# Mutating a minibinder against a Streptomyces methyltransferase domain

The target is a methyltransferase domain-containing protein from Streptomyces, possibly just one domain of it.

Target sequence: MINWLSPGALRGARLGFPSRAFGRAYKQQLIDLLDVAPGQTVLDVGCGPGTDLSALAERVGEDGSVIGVDRDPAMLAQARERTSDLHGVEIREGDVHALPIGPASVDRAKIDRVLMHVAEPDAALTQLHRATRPGALVGLVEPDWDTLVVDAEDRQTCRDFTWYTTEKVVRNATI

Its site combines strands with neighbouring helices and loops. Our 67-residue minibinder runs its first strand along the target's backbone and brings a helix and a second strand alongside.

Starting binder: MFRRIYQLYRIIIINYPSDSSDSSDSSDSSDSSDDSFTKRIKEFLEGLADENGDDITITIKIIIGRI

Folding the sequences together gives this model.
Amino acid sequence: MINWLSPGALRGARLGFPSRAFGRAYKQQLIDLLDVAPGQTVLDVGCGPGTDLSALAERVGEDGSVIGVDRDPAMLAQARERTSDLHGVEIREGDVHALPIGPASVDRAKIDRVLMHVAEPDAALTQLHRATRPGALVGLVEPDWDTLVVDAEDRQTCRDFTWYTTEKVVRNATI
Amino acid sequence: MFRRIYQLYRIIIINYPSDSSDSSDSSDSSDSSDDSFTKRIKEFLEGLADENGDDITITIKIIIGRI
Repeated sequence: MINWLSPGALRGARLGFPSRAFGRAYKQQLIDLLDVAPGQTVLDVGCGPGTDLSALAERVGEDGSVIGVDRDPAMLAQARERTSDLHGVEIREGDVHALPIGPASVDRAKIDRVLMHVAEPDAALTQLHRATRPGALVGLVEPDWDTLVVDAEDRQTCRDFTWYTTEKVVRNATI
Repeated sequence: MFRRIYQLYRIIIINYPSDSSDSSDSSDSSDSSDDSFTKRIKEFLEGLADENGDDITITIKIIIGRI
């Protein structure tokens, strides 16, 4: 068995973290697929430091609103600072298993790379279903941990690495 | 030595129709190219929709990106 925990291998891989360019690209694509319209209320579950909140605020316009939810106090502080100048953006502290969102109160929701880390993914999905109005779109993004592909000189090394990270590192690789 | 690492990402869009009464429970996902994660999410959401009398549509997009 090859030990994949060497600092160089793990540091270079940045497991679970997209590159900056890919991160921007897939987030833009997710927001586009949500078909956000002016006047809507949009929920960002696990908003982190608020990276996507300004783009959502622009899409809903002056008559819409954006709600960012996170449970990490450091993330909440950054999100509030980042969005302090934005109209219609509210940051709420909350846990995805019991969202601080009333039933049928949002038109669009996104949850980006959150389910892989939560204790009860089904409860989180139930909360999202409860929060959304008829006609809503919900966007969910998760990495596929079974498809880690490494560019290495040895094909067997590539396969061993993918198996190890899937089986030993990721909490909810299969849910 | 690793030179590059890529990963597939799943973007899953769940469409909750506006009070449409055309609910069909005939979609069997027995023949699926979906991975186990996607199958679990689909089965759970479809079950939840059935319990509420909703008809949902689930669209899946696969993207690949450098990590």

Every structure and outcome here is computed; nothing rests on a binding measurement. Each round mutates the best binder so far, the template.

## Round 1: L48Y

With L48Y, predicted binding goes down. Either side chain packs from the binder's helix against target H129, but neighbouring binder L45 loses target L125. The bulkier ring may unsettle the helix's fit, and leucine stays.

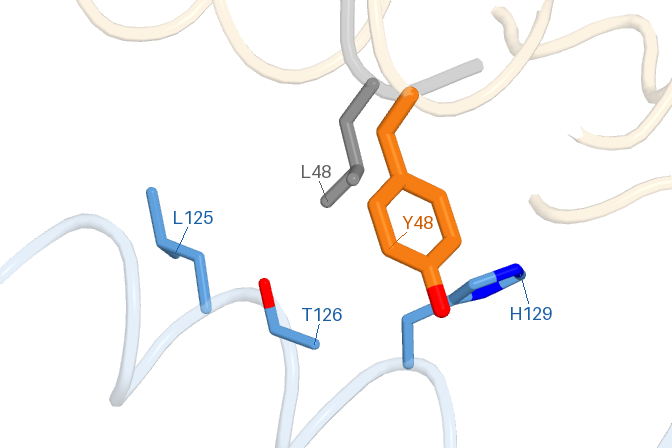
L48Y near target L125, T126 and H129, with the old side chain gray, the new orange and the target blue. Throughout, dashed lines are the polar contacts of just the one model drawn; the text goes by what most predictions agree on, which may be fewer bonds.

## Round 2: D35E

The D35E variant is expected to bind less tightly than the template. The loop aspartate sits near target D144, a like charge, while glutamate finds no stable partner. Easing repulsion ought to help, so the contacts leave this unexplained. Aspartate stays.

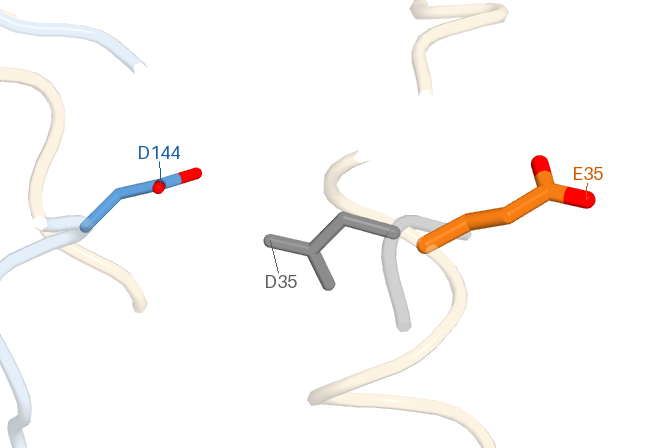
D35E beside target D144.

## Round 3: R3Y

For R3Y, modelled binding is essentially unaffected. This loop position trades packing and a backbone hydrogen bond at target D151 for packing on A152, while binder F2 loses several contacts. The tip seems tolerant, and the template stands.

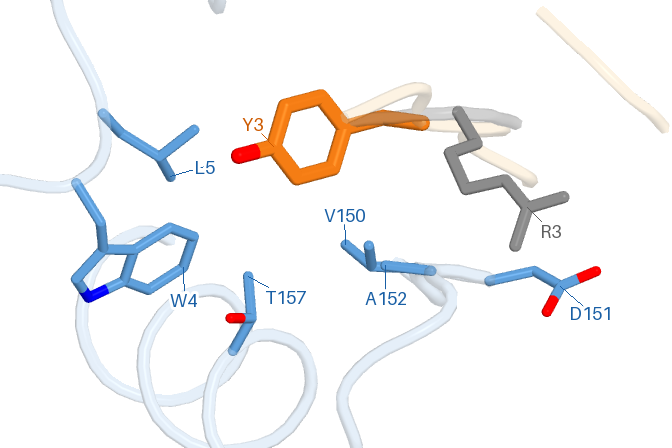
R3Y with target W4, L5, V150, D151, A152 and T157.

## Round 4: F44I, K61Y, I64L

With F44I, K61Y and I64L, predicted binding goes up. In the helix, isoleucine keeps phenylalanine's contacts with target D122 and L125, and binder L48 now reaches L125 too. On the second strand, tyrosine packs against target L33, which lysine only grazed, while position 64 stays marginal to target F22. Better hydrophobic coverage is plausible, though no single mutation can take credit. All three enter the template.

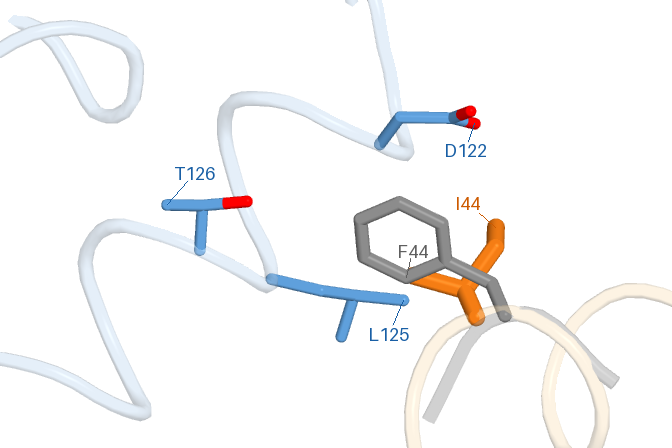
F44I with target D122, L125 and T126.

## Round 5: R4D

The R4D variant should bind about as well as the template in the model. A salt bridge to target D151 becomes a like-charge encounter, but the backbone hydrogen bond survives, suggesting that the main chain matters more here. We keep arginine.

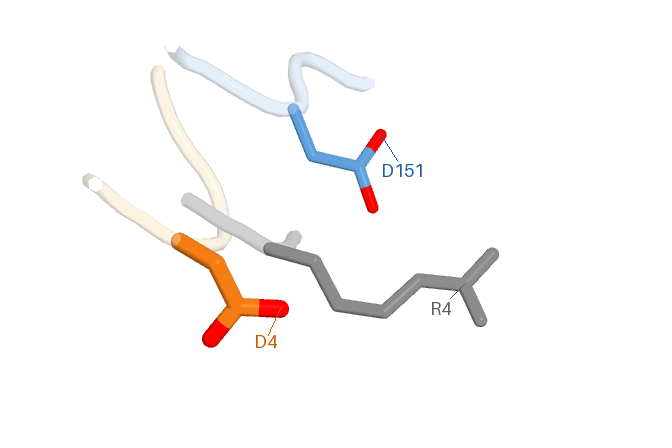
R4D beside target D151.

## Round 6: R66K

As for R66K, computed binding is much the same. Both basic residues hydrogen-bond from the second strand to target S19 through backbone, which probably makes the swap easy. The template stands.

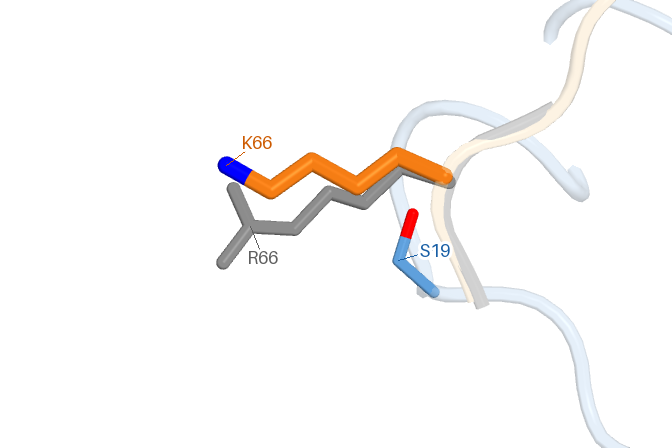
R66K beside target S19.

## Round 7: L64H, I67V

With L64H and I67V, predicted binding falls. Position 64 still only brushes target F22, and the terminal residue only skims the target's F17–S19 loop. The cost may be indirect, since binder Y9 loses target Y26 and V141. Neither mutation is kept.

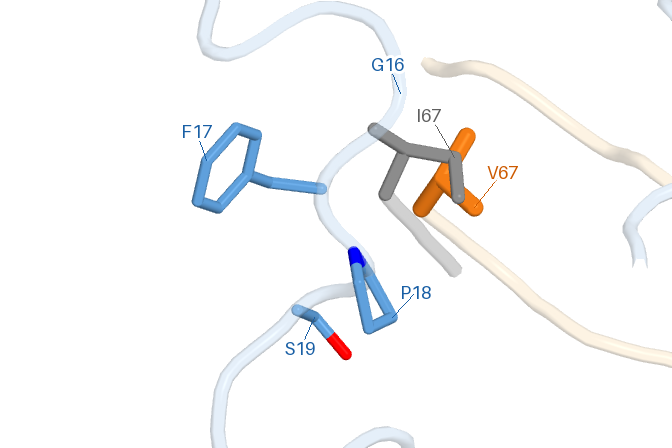
I67V with target G16, F17, P18 and S19.

## Round 8: I5V

The I5V variant is expected to match the template. Valine suits a strand and, despite being a carbon shorter, still packs on target L148 and V150. Isoleucine stays.

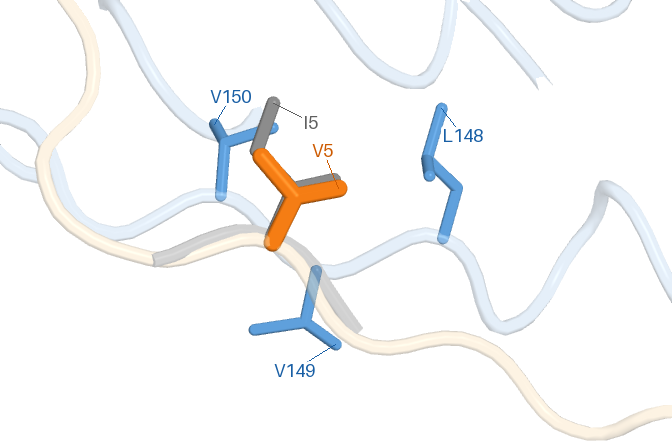
I5V with target L148, V149 and V150.

## Round 9: S18A

For S18A, modelled binding hardly changes. This loop residue lies at the fringe of target P134 and G135 either way, so its hydroxyl apparently contributes little. Serine stays.

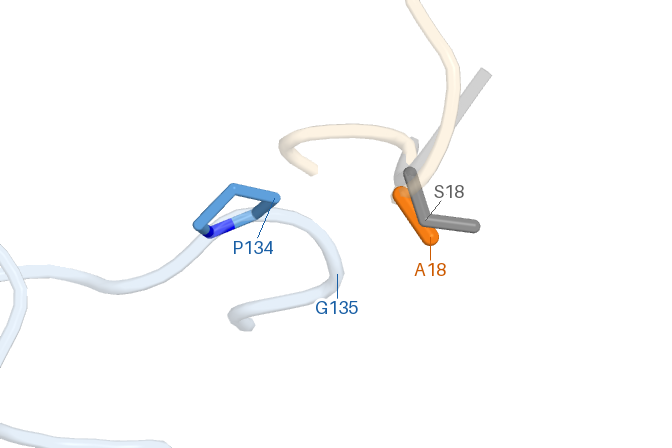
S18A near target P134 and G135.

## Round 10: Y9F

With Y9F, predicted binding rises. The pose shifts, and this first-strand ring keeps target F22 and P143 while exchanging Y26 and V141 for G16 and P18. Binder Q7 gains a hydrogen bond to the G16 backbone. Shedding the hydroxyl probably lets the ring settle among these nonpolar neighbours. F9 joins the template.

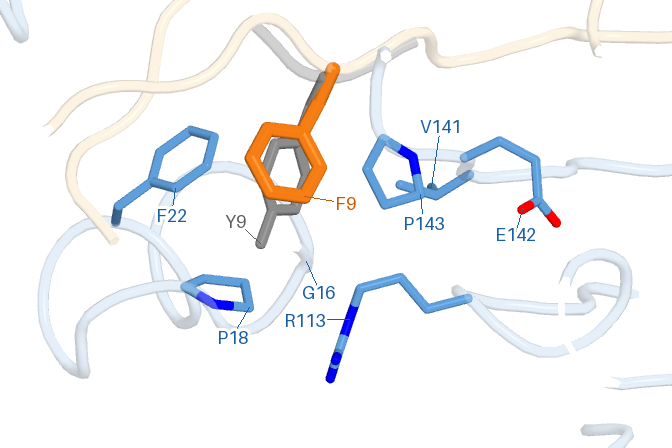
Y9F, old binder overlaid on the new pose, with target G16, P18, F22, R113 and V141–P143.

## Round 11: R10A, D50E, I56V

The R10A, D50E, I56V variant is expected to bind less tightly. Alanine keeps the strand's backbone bond to target E142 but forfeits the salt bridge to D144, and E50 in the helix loses the bridge to target R171. A new backbone bond from V56 to R171 apparently cannot compensate. All three are dropped.

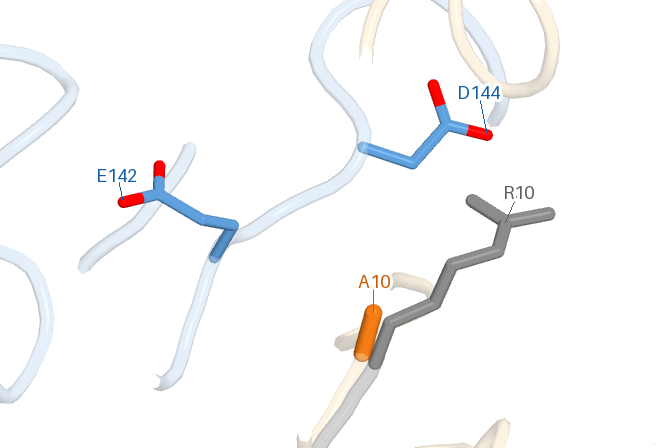
R10A with target E142 and D144.

## Round 12: Q7D, D35E, A49I

For Q7D, D35E and A49I, computed binding suffers badly and the pose shifts. Glutamine hydrogen-bonded to the backbone of target G16 and D144 and packed on L148; the shorter, charged aspartate does neither. E35 gives up packing on target D144 and D146, and I49 loses alanine's faint contact with target R171. D35E was unfavorable alone earlier, so Q7D need not bear all the blame. The template stands.

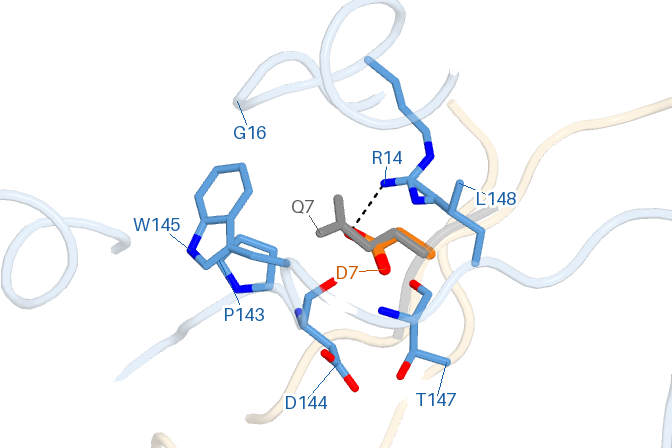
Q7D with target R14, G16, P143–W145, T147 and L148.

## Round 13: R4K, F37E, Y61F

With R4K, F37E and Y61F, predicted binding goes down. Lysine keeps the backbone bond to target D151, and F61 holds target L33 but loses Y164. My suspect is F37E, which abandons packing on target L115 and M116 and puts an acid beside E142. None is retained.

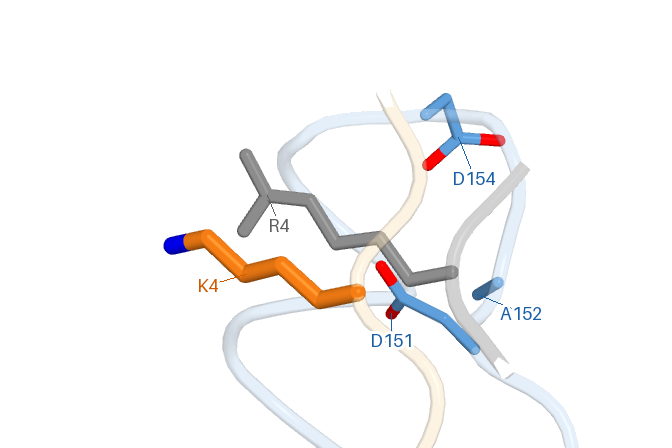
R4K with target D151, A152 and D154.

## Round 14: R40I, Y61N

The R40I, Y61N variant is expected to bind far less tightly. The pose shifts, helix position 40 leaves target P121, and the small, polar asparagine cannot reproduce tyrosine's packing on target L33 and Y164. Either loss could matter, and both mutations are discarded.

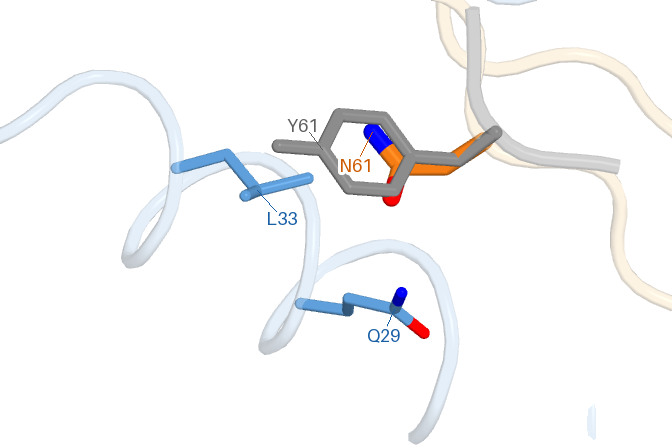
Y61N, old binder overlaid on the new pose, with target Q29 and L33.

## Round 15: S18T, S29V, I60V

As for S18T, S29V and I60V, modelled binding holds about level. Threonine loosens the packing on target P134, while the side chains at 29 and 60 had only glancing contacts around target E167 to lose. These positions look peripheral, and the template stands.

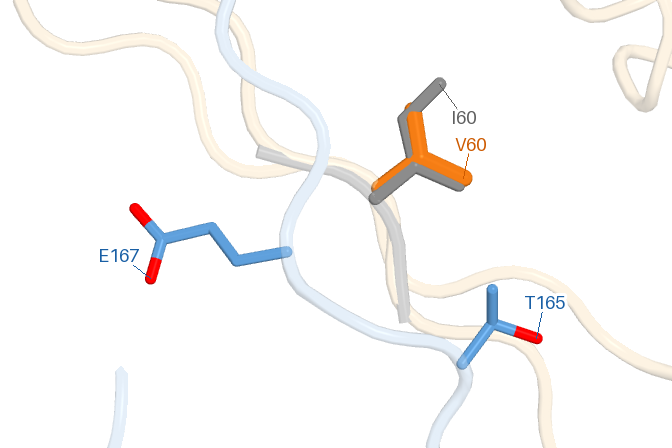
I60V with target T165 and E167.

## Round 16: R40W, I58W, T59R

With R40W, I58W and T59R, predicted binding drops. W40 still packs on target P121, but W58 loses the backbone bond to target V169, and R59 finds no lasting partner. The larger side chains may disturb the second strand's pairing. None is kept.

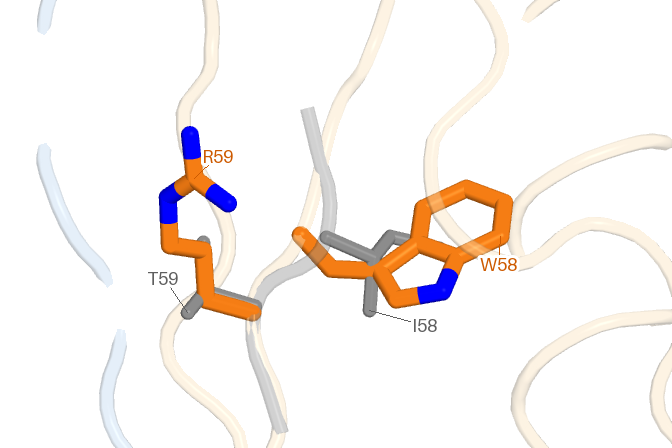
I58W and T59R, old binder overlaid on the new pose, with no target residue close enough to draw.

## Round 17: I14V, D54R

The I14V, D54R variant is expected to bind more tightly than the template. Valine keeps the backbone bond to target V138 but sheds packing on V138 and L140. In the loop after the helix, aspartate bonded only to target H129; arginine packs on it and hydrogen-bonds to T132 and the backbone of H129, T132 and R133. That reach likely explains the gain, though the mutations are not separated. Both enter the template.

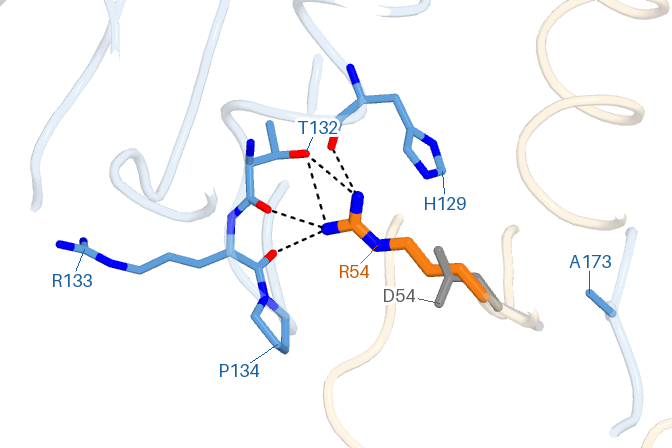
D54R with target H129, T132, R133, P134 and A173.

## Round 18: M1L, N15H

For M1L and N15H, computed binding suffers. Histidine packs on target L137 as asparagine did, but the pose shifts and the first residue moves from target E153 to W4 and A9. Binder Y6, Q7 and L8 each lose a contact, which may outweigh the new packing at the tip. Both are dropped.

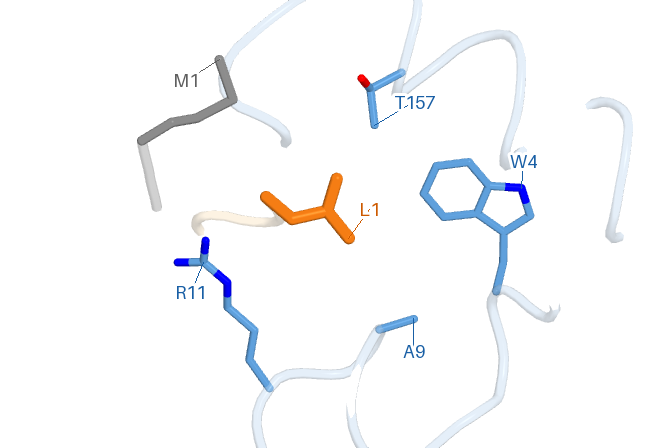
M1L, old binder overlaid on the new pose, with target W4, A9, R11 and T157.

## The best design

The best design is round 17's, carrying Y9F, I14V, F44I, D54R, K61Y and I64L. It is predicted to bind far better than the start, with a confidently modelled interface.

Final binder: MFRRIYQLFRIIIVNYPSDSSDSSDSSDSSDSSDDSFTKRIKEILEGLADENGRDITITIYIILGRI

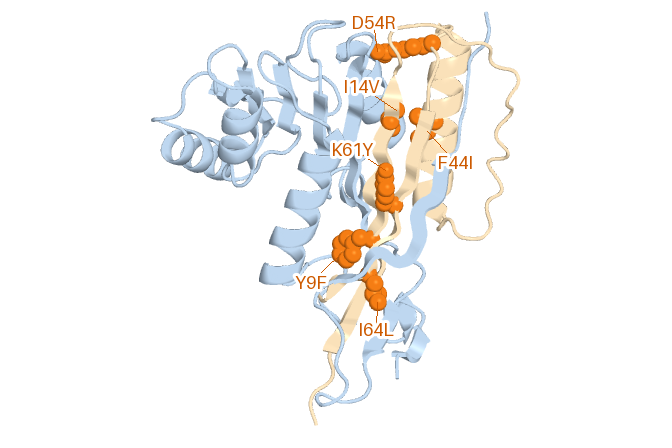
The final complex, target pale blue and binder pale orange, with mutated side chains as orange spheres.

## What this target wants

The predictions favor backbone pairing along both binder strands, the first with target G135–D151 and the second with target T162–V169. They favor nonpolar side chains at the packing sites: phenylalanine at binder 9 against target P18, F22 and P143, an aromatic at 37 against L115 and M116, aliphatics at 44 and 48 against L125, and tyrosine at 61 against L33.

On evidence from combined mutations, the preferred polar contacts are binder Q7 and R54 reaching target backbone, R10 pairing with target D144, and D50 with target R171. Binder positions 3, 4, 5, 18 and 66 tolerate the substitutions tried.

The models argue against tyrosine at binder 48 and glutamate at 35. Less certainly, they disfavor acids at 7 and 37, a small polar residue at 61, and added bulk at 58 and 59.